Designing a nanobody against an Acidimicrobiia thioredoxin

A tryptophan on a surface loop is the landmark of our site, with acidic side chains and small hydrophobic ones nearby. The target is thioredoxin from Acidimicrobiia, and the binder is a nanobody of 115 residues.

Here is the target: MTTRPHPTTDARFAFDVLRADQPVVVDFYADWCRSCQLLDPVLDELAADWGDRIRVVKLDVEANPHTAERYGVKGIPTLILFEAGEERDRMVNVIRRQAIEDRLGTLVP

Here is the starting binder: QVQLQESGGGLVQAGGSLRLSCAASGSSIIGTSVTWYRQAPGKQREWVATMIFPDMFFYASSVEGRFTLSRDNAKNTVYLQMNSLKPEDTAVYYCNLKRGGRDYWGQGTQVTVSS

Predicted complex (target, then binder):
Amino acid sequence: MTTRPHPTTDARFAFDVLRADQPVVVDFYADWCRSCQLLDPVLDELAADWGDRIRVVKLDVEANPHTAERYGVKGIPTLILFEAGEERDRMVNVIRRQAIEDRLGTLVP
Amino acid sequence: QVQLQESGGGLVQAGGSLRLSCAASGSSIIGTSVTWYRQAPGKQREWVATMIFPDMFFYASSVEGRFTLSRDNAKNTVYLQMNSLKPEDTAVYYCNLKRGGRDYWGQGTQVTVSS
């Protein structure tokens, strides 16, 4: 089975992210964001490789501004790592696979 | 019925300034995303800047530092202040409002920057 990033919303964020049993990486993005578009295939690969160990979700900040505001997202793309319902780290404008893996490898053994 | 009306375009010398307005009716701009696009003849439409309510603002690299978004909630209007204009800024400027999964577009306003 192939694990893929899946969308979340303001209404579903608590269920999809905060109540998840595993670490969750949330990609805050918008359709017009070029760097976000370059990040998409990287996250597709990472989600497939991580499987159930780390969940990858995506949140469109245009459609879901309340969650973006709640977490103070001021630049996109922003990746936020959640564990047990708490933000552990974030990466702003980081789109290279190795940089993401290096950062997350120090936080999610 | 949601309607958007752009205004404020015109002819300006390079280095000059213009302020574009996007006035909405039939929908509040509160809780929405408002985006400016531009299109020069023979070119693809280009993203310029987006305001996501309440206070997230994003700019294309070609305009960052020169263009500034603002809003007036009482007038239900979003503004694009364009400073240090260049001939390559010449285009028809369109505003777009996103609400409830739907897009709404204005008719556009012409900006012409002469050298």
């Amino acid at each position: 089975m192939t694990t893929r990033p899946h969308p979340t919303t303001d209404a579903r964020f608590a269920f999809d992210v905060l109540r998840a049993d595993q670490p969750v990486v949330v990609d805050f993005y918008a359709d017009w964001c070029r760097s976000c578009q370059l990040l998409d295939p990287v996250l597709d690969e990472l989600a497939a490789d991580w499987g159930d160990r780390i969940r990858v979700v995506k949140l469109d900040v245009e459609a879901n501004p309340h969650t973006a505001e709640r977490y103070g997202v001021k630049g996109i793309p922003t990746l936020i790592l959640f564990e047990a319902g708490e933000e552990r780290d974030r990466m702003v404008n980081v789109i290279r696979r190795q940089a993401i893996e290096d950062r997350l490898g120090t936080l999610v053994p | 019925q949601v309607q958007l009306q752009e205004s404020g375009g015109g002819l300006v010398q390079a280095g000059g300034s213009l302020r574009l307005s996007c006035a909405a009716s039939g929908s509040s701009i509160i809780g929405t995303s408002v985006t400016w696009y531009r299109q020069a003849p023979g070119k693809q439409r280009e993203w310029v800047a987006t305001m996501i309510f309440p206070d997230m603002f994003f700019y294309a690299s070609s305009v960052e530092g020169r263009f500034t978004l603002s809003r007036d909630n009482a007038k239900n209007t979003v503004y694009l202040q364009m400073n240090s204009l260049k001939p390559e800024d010449t285009a028809v400027y369109y505003c777009n409002l996103k609400r409830g999964g739907r897009d709404y577009w204005g008719q556009g306003t012409q900006v012409t920057v002469s050298s």

All the structures and outcomes come from computation, not from experiment. Numbering runs sequentially along each chain rather than by an antibody scheme.

At the start, the binder's Trp47, Thr50 and Phe58 gather around that tryptophan, the target's Trp32, and most contacts come from the second binding loop, CDR2. Each round mutates the parent, our best design so far. The mutated residues are always the binder's, and the partners they touch are the target's.

1. We begin with leucine in place of Thr50, asparagine in place of Pro54 and tryptophan in place of Asp55. Thr50 rests on Trp32 and Pro54 on Glu69, while Asp55 has no regular partner. The predicted verdict: destabilizing for binding, so we keep the parent. The variant cannot be placed reliably, and we cannot single out a culprit.

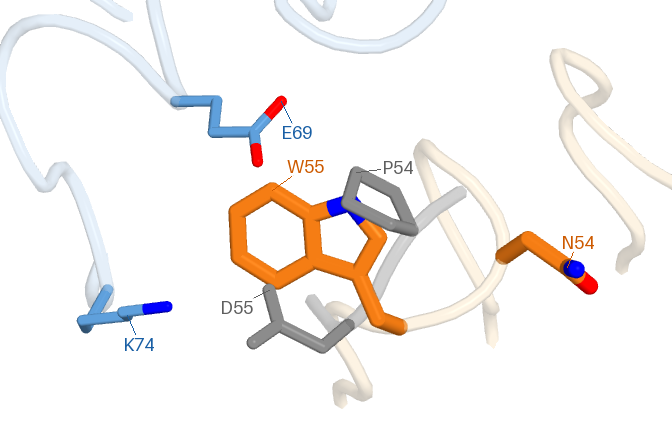
Tryptophan in place of Asp55 and asparagine in place of Pro54, overlaid on the parent's pose near Glu69 and Lys74, with old side chains gray, new ones orange and target residues blue. Throughout, dashed lines are the polar contacts of just the one model drawn; the text follows the consensus of the predictions, so the two can differ.

2. Next comes leucine in place of Phe58, whose ring lies against Trp32, Gly75 and Ile76. Predicted binding deteriorates, and the parent stays. There is no dependable pose, but leucine is also hydrophobic, so the ring's size or flatness probably matters.

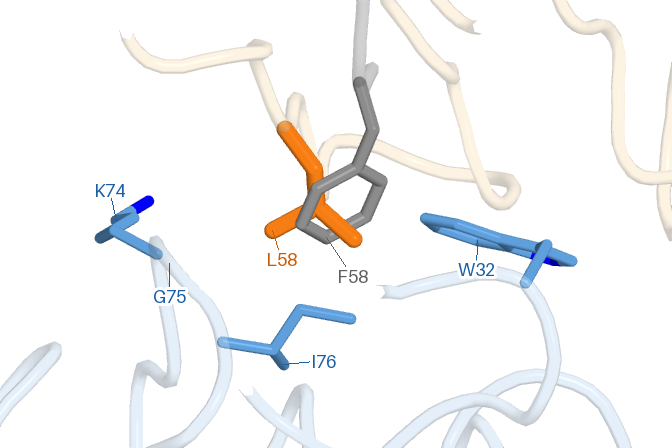
Leucine in place of Phe58, beside the target's Trp32, Lys74, Gly75 and Ile76.

3. Now take arginine in place of Asp103, a CDR3 residue with no lasting target contact. In models of the complex, this variant binds far more favorably and becomes the parent. Arg103 forms salt bridges with Asp31 and Glu62. A long, positive side chain seems to suit an acidic patch that aspartate could only repel.

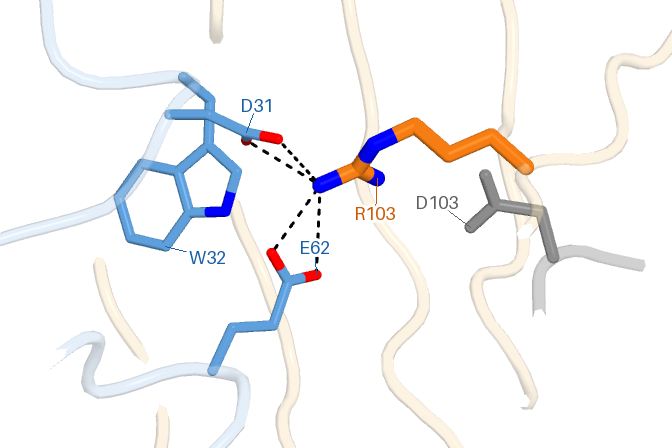
Arginine in place of Asp103, with the target's Asp31, Trp32 and Glu62.

4. This round has leucine in place of Gly31, threonine in place of Ser33 and arginine in place of Lys98. Gly31 has no steady partner, Ser33 hydrogen-bonds to Glu62, and Lys98 touches Glu62 while pairing with Asp31. Engagement is expected to fade sharply, so none is kept. Without a trustworthy pose, the contacts offer no explanation.

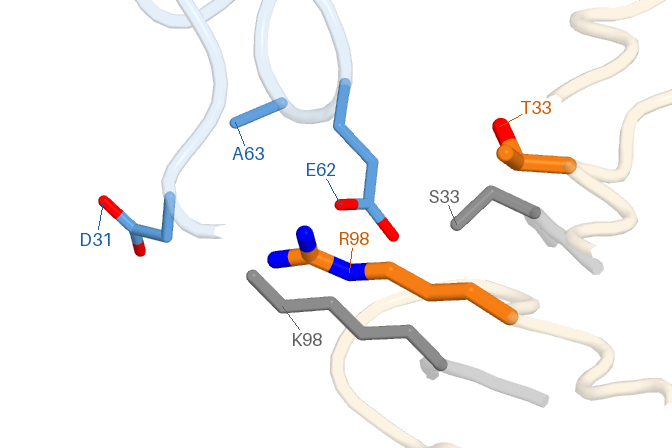
Arginine in place of Lys98 and threonine in place of Ser33, near the target's Asp31, Glu62 and Ala63.

5. Consider glutamate in place of Arg103, the residue bridging Asp31 and Glu62. The computed verdict: destabilizing for binding, and arginine stays. Glu103 finds no stable contact. The reversal removes both salt bridges, supporting the idea that this patch prefers positive charge.

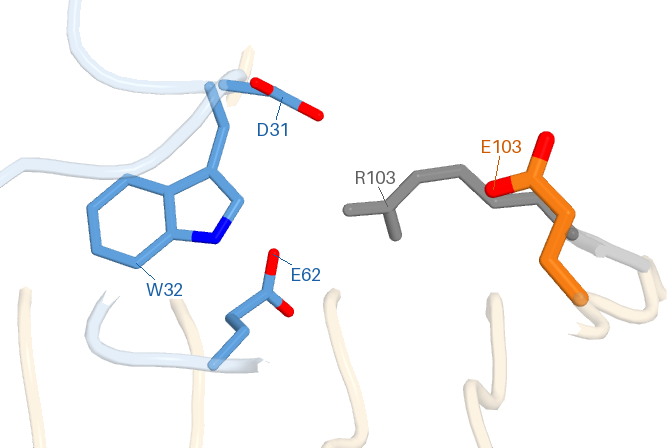
Glutamate in place of Arg103, with the target's Asp31, Trp32 and Glu62.

6. Here we have phenylalanine in place of Thr35 and arginine in place of Thr50. Thr35 grazes Trp32 and Glu62, and Thr50 sits against Trp32. Modelled binding deteriorates greatly, leaving the parent unchanged. No clear pose emerges, but two bulky replacements may simply crowd the tryptophan.

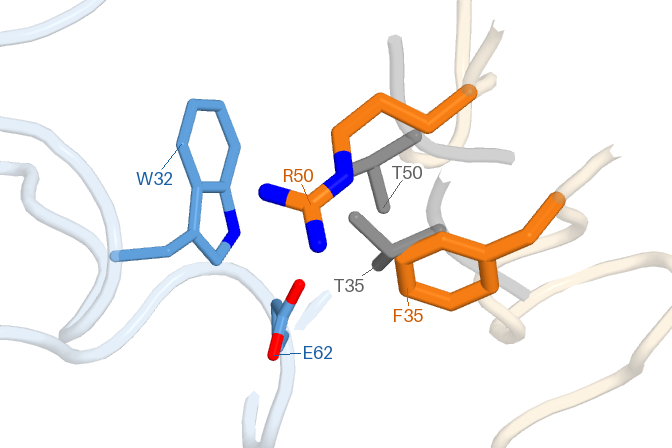
Arginine in place of Thr50 and phenylalanine in place of Thr35, by the target's Trp32 and Glu62.

7. We move to tyrosine in place of Ser33, valine in place of Ile52 and asparagine in place of Met56. Ser33 bonds to Glu62; Ile52 touches Val61, Glu62 and Pro65; Met56 covers Pro65, Ala68 and Glu69. The modelled variant binds far less favorably than the parent and is dropped. Its pose is uncertain. Losing the serine's bond or putting a polar amide on the helix could each contribute.

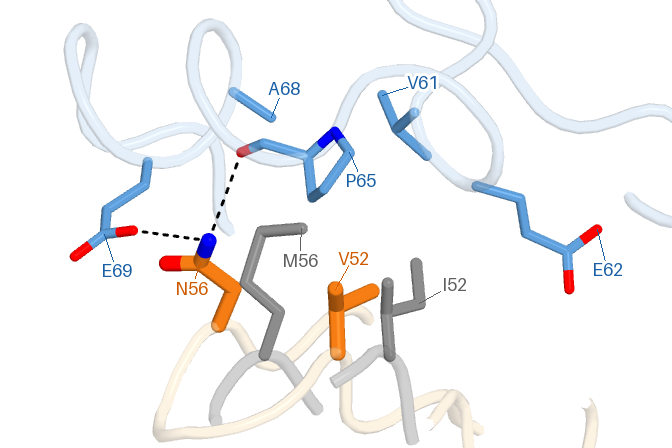
Asparagine in place of Met56 and valine in place of Ile52, with the target's Val61, Glu62, Pro65, Ala68 and Glu69.

8. Next are valine in place of Ile52, threonine in place of Phe53 and arginine in place of Lys98. Ile52 meets Val61, Glu62 and Pro65, Phe53 brushes Pro65, and Lys98 pairs with Asp31 and touches Glu62. Predicted engagement intensifies, and all three go forward. Val52 retains Glu62 and Pro65, Thr53 hydrogen-bonds to Glu69, and Arg98 bridges Asp60 and Glu62. The binder's Thr50 also gains a hydrogen bond to Trp32. These polar links plausibly explain the gain, though we cannot divide the credit. Notice that Val52 and Arg98 both appeared earlier in losing combinations.

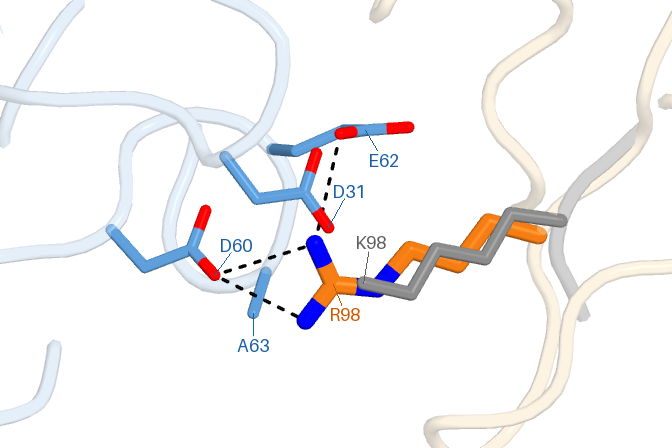
Arginine in place of Lys98, among the target's Asp31, Asp60, Glu62 and Ala63.

9. Now try glutamate in place of Val52 and asparagine in place of Phe58. Val52 lies on Glu62 and Pro65, while Phe58 spans Trp32, Val61 and the loop from Lys74 to Ile76. The predicted verdict: strongly destabilizing for binding, so the parent stands. We get no reliable pose, but an acid beside Glu62 and a missing ring are both plausible costs.

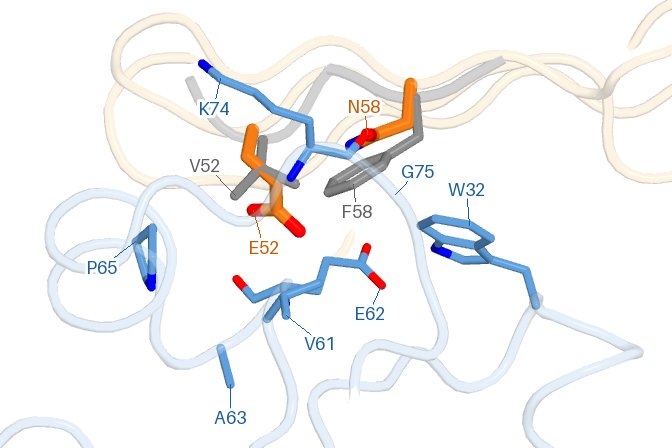
Asparagine in place of Phe58 and glutamate in place of Val52, overlaid on the parent's pose near the target's Trp32, Val61, Glu62 and Pro65.

10. This round brings histidine in place of Asp55, which skims Glu69, and leucine in place of Met56, which covers Pro65, Ala68 and Glu69. Computed binding improves, giving us a new parent. Leu56 keeps the same partners, and His55 lightly touches Glu69 and Lys74. Such similar contacts explain little, although removing a negative charge near Glu69 or using a less flexible hydrophobe might help.

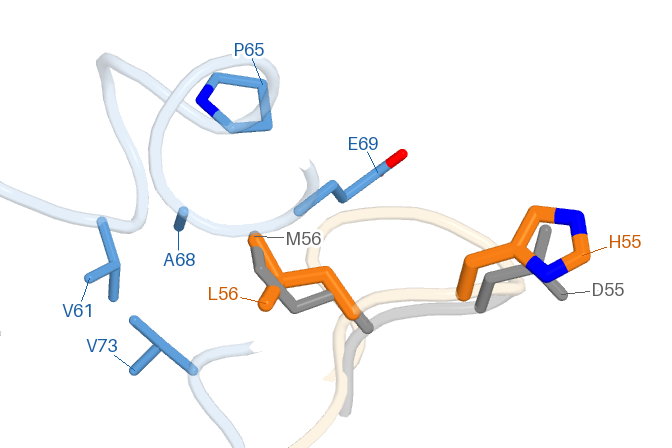
Leucine in place of Met56 and histidine in place of Asp55, by the target's Pro65, Ala68 and Glu69.

11. Take proline in place of Ser33, the hydrogen-bond partner of Glu62, and phenylalanine in place of Leu56, which lies along Pro65, Ala68 and Glu69. In the modelled complex, this variant binds less favorably, and we set it aside. Phe56 adds contact with Val61, but Pro33 cannot hydrogen-bond to Glu62, and the binder's Thr53 loses its bond to Glu69. Those losses may outweigh the extra packing.

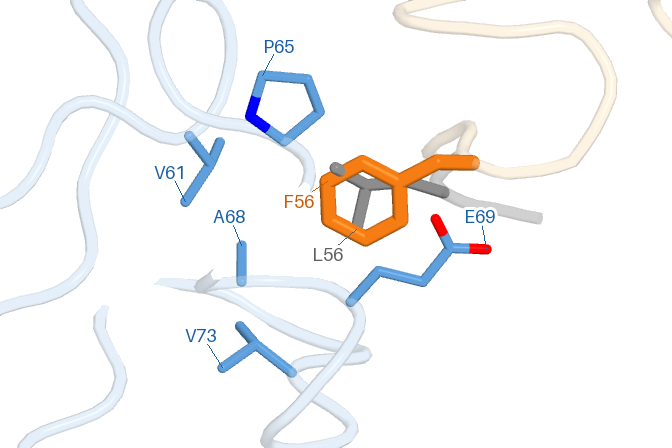
Phenylalanine in place of Leu56, with the target's Val61, Pro65, Ala68 and Glu69.

12. Here is arginine in place of Val52, which sits against Glu62 and Pro65. Engagement is predicted to fade steeply, so valine remains. Arg52 keeps both partners and even hydrogen-bonds to the backbone of Glu62, so the contacts do not explain the drop. Perhaps the space is too confined for a large, charged group.

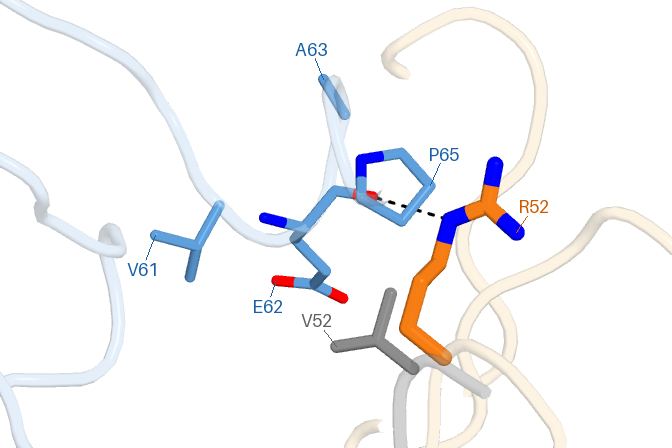
Arginine in place of Val52, beside the target's Val61, Glu62, Ala63 and Pro65.

13. Next come proline in place of Ser28, which has no consistent contact, and glutamine in place of Arg103, the partner of Asp31 and Glu62. The computed verdict: strongly destabilizing for binding, and neither is retained. Neither new residue holds on to the target. The lost salt bridges are the likely cause, though proline could also disturb CDR1.

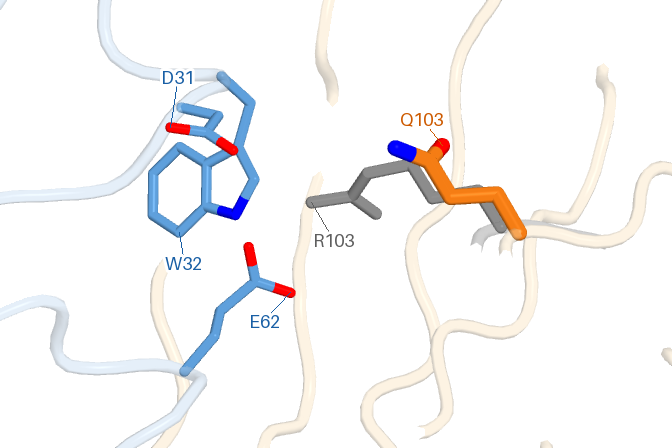
Glutamine in place of Arg103, with the target's Asp31, Trp32 and Glu62.

14. We turn to tyrosine in place of Thr50, aspartate in place of Val52 and isoleucine in place of Leu56. Thr50 bonds to Trp32, Val52 meets Glu62 and Pro65, and Leu56 lines the helix around Ala68. Predicted binding deteriorates severely, and the parent holds. With the pose unresolved, crowding at Trp32 and repulsion from Glu62 are only reasonable guesses.

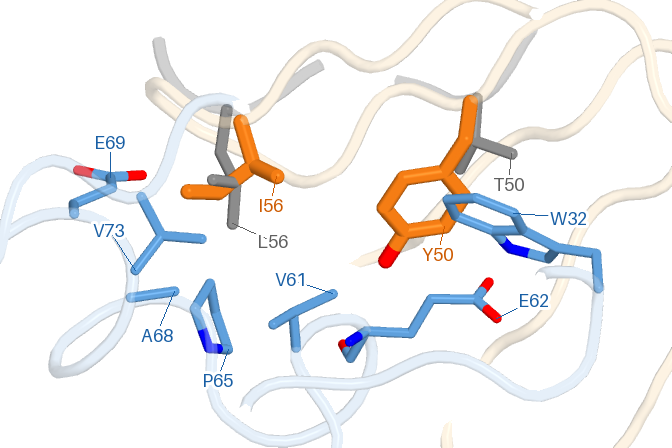
Isoleucine in place of Leu56 and tyrosine in place of Thr50, overlaid on the parent's pose near the target's Trp32, Pro65, Ala68 and Glu69.

15. Now we have threonine in place of Phe58 and threonine in place of Arg103. The ring contacts Trp32, Val61 and the Lys74 loop, and the arginine pairs with Asp31 and Glu62. This variant is modelled to bind far less favorably and is discarded. It has no convincing pose, presumably because aromatic packing and charge pairing disappear together.

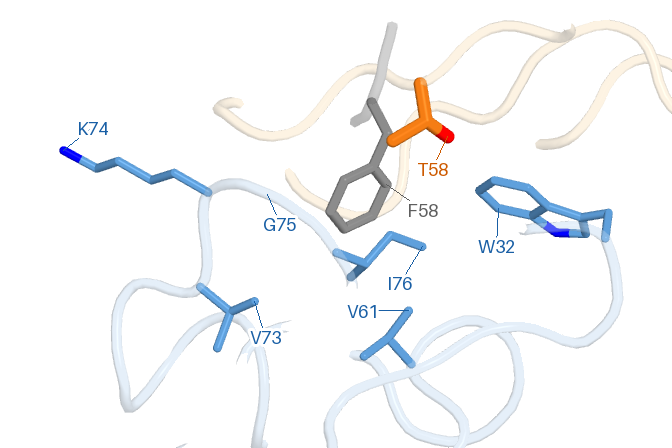
Threonine in place of Phe58, with the target's Trp32, Val61 and Val73 through Ile76.

16. Consider asparagine in place of Thr53, which bonds to Glu69, and serine in place of Phe58, which reaches from Trp32 to the Lys74 loop. Expected engagement fades greatly, so we stay with the parent. Ser58 touches only Trp32, and Asn53 merely grazes Pro65 and Glu69. The pose shifts, rearranging the bonds to Glu62 and parting the binder's Tyr37 from Trp32. The ring may help set the whole binder's orientation.

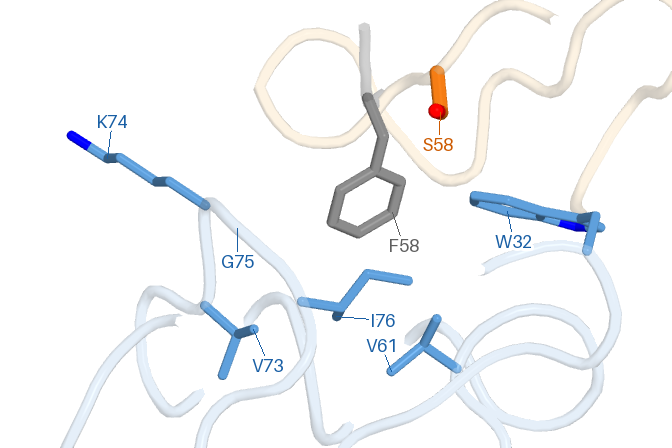
Serine in place of Phe58, with the target's Trp32, Val61 and Val73 through Ile76.

17. This round puts tyrosine in place of each of His55, Phe57 and Phe58. His55 brushes Glu69 and Lys74, Phe57 brushes Lys74, and Phe58 nestles among Trp32, Val61 and the Lys74 loop. The predicted verdict: destabilizing for binding, and the parent continues. Tyr58 hydrogen-bonds to the backbone of Val73 but gives up Gly75 and Ile76, while the other tyrosines make little or no contact. The binder's Leu56 also loses Ala68. The new bond apparently fails to repay the lost packing.

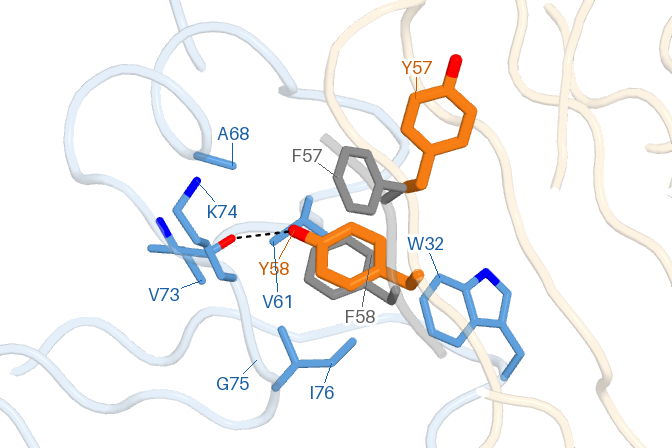
Tyrosines in place of Phe58 and Phe57, near the target's Trp32, Ala68 and Val73 through Ile76.

18. Next are leucine in place of Val52, tryptophan in place of Phe58 and leucine in place of Arg98. Val52 touches Glu62 and Pro65, Phe58 lies between Trp32 and the Lys74 loop, and Arg98 bridges Asp60 and Glu62. Modelled binding deteriorates sharply, and none goes forward. Leu52 trades Pro65 for Val61, Trp58 bonds to the backbone of Lys74, and Leu98 touches Glu62 and Ala63 without salt bridges. The binder's Thr50 loses its hold on Trp32. Both lost charge and added bulk could be responsible.

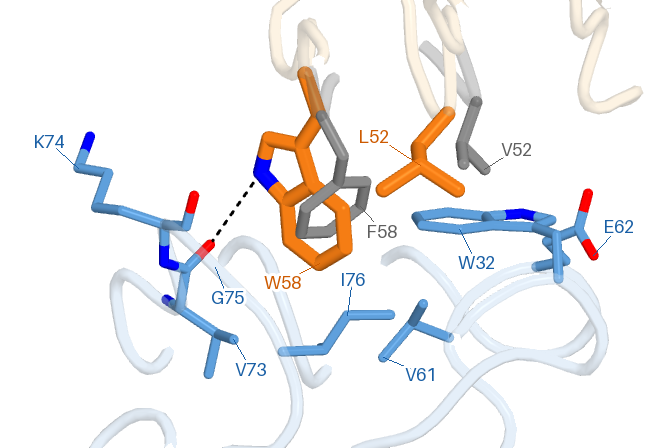
Tryptophan in place of Phe58 and leucine in place of Val52, with the target's Trp32, Val61, Glu62 and Lys74.

19. Now take proline in place of Ser33, lysine in place of Phe58 and lysine in place of Arg103. Ser33 bonds to Glu62, Phe58 contacts Trp32, Val61 and the Lys74 loop, and Arg103 pairs with Asp31 and Glu62. In the models, this variant binds far less favorably, and the parent remains. No pose is secure. Lys103 preserves the charge, so suspicion falls more on the lost hydroxyl and on a charge replacing the ring.

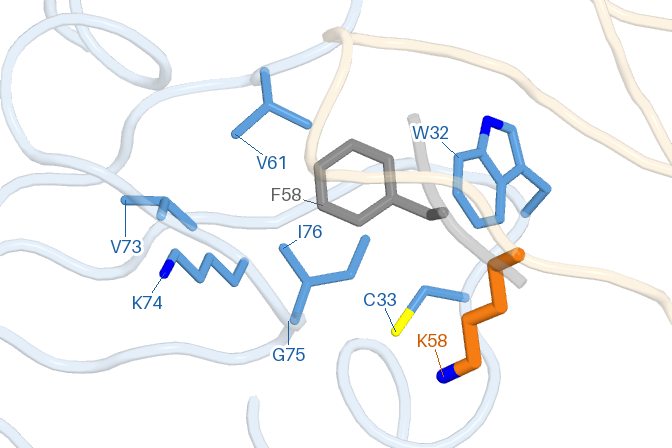
Lysine in place of Phe58, with the target's Trp32, Cys33, Val61 and Val73 through Ile76.

The best design overall is the one from round 10: QVQLQESGGGLVQAGGSLRLSCAASGSSIIGTSVTWYRQAPGKQREWVATMVTPHLFFYASSVEGRFTLSRDNAKNTVYLQMNSLKPEDTAVYYCNLRRGGRRYWGQGTQVTVSS

It carries Val52, Thr53, His55, Leu56, Arg98 and Arg103 as its mutations. It is predicted to bind far better than the starting design, and its modelled interface is a confident one.

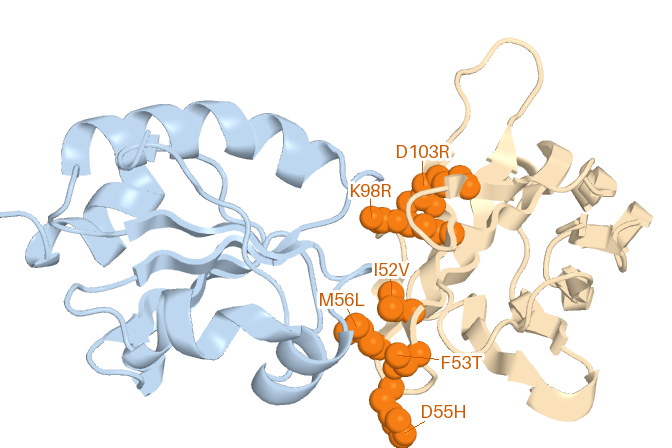
The final complex, with the target pale blue, the binder pale orange and side chains that differ from the start as orange spheres.

So what does this target want? The predictions favor positive charge facing its Asp31, Asp60 and Glu62. The binder's Arg103 is the clearest case, because it was tested alone, and Arg98 adds salt bridges as part of a successful combination. Around the target's Trp32, they favor the binder's Phe58 together with a small Thr50 and the framework residues Tyr37 and Trp47. Toward the target's helix, they favor modest hydrophobic side chains, the binder's Val52 and Leu56, flanked by Ser33 and Thr53, whose hydroxyls suit hydrogen bonding to the target's Glu62 and Glu69.

As for what to avoid in the binder, every variant that replaces Phe58 fares worse in the predictions, even with another aromatic, though only leucine was tried alone. The predictions also discourage acidic or neutral residues at 103 and either charge at 52. On the weaker evidence of combined mutations, they favor keeping serine at 33 and keeping bulk away from 35 and 50.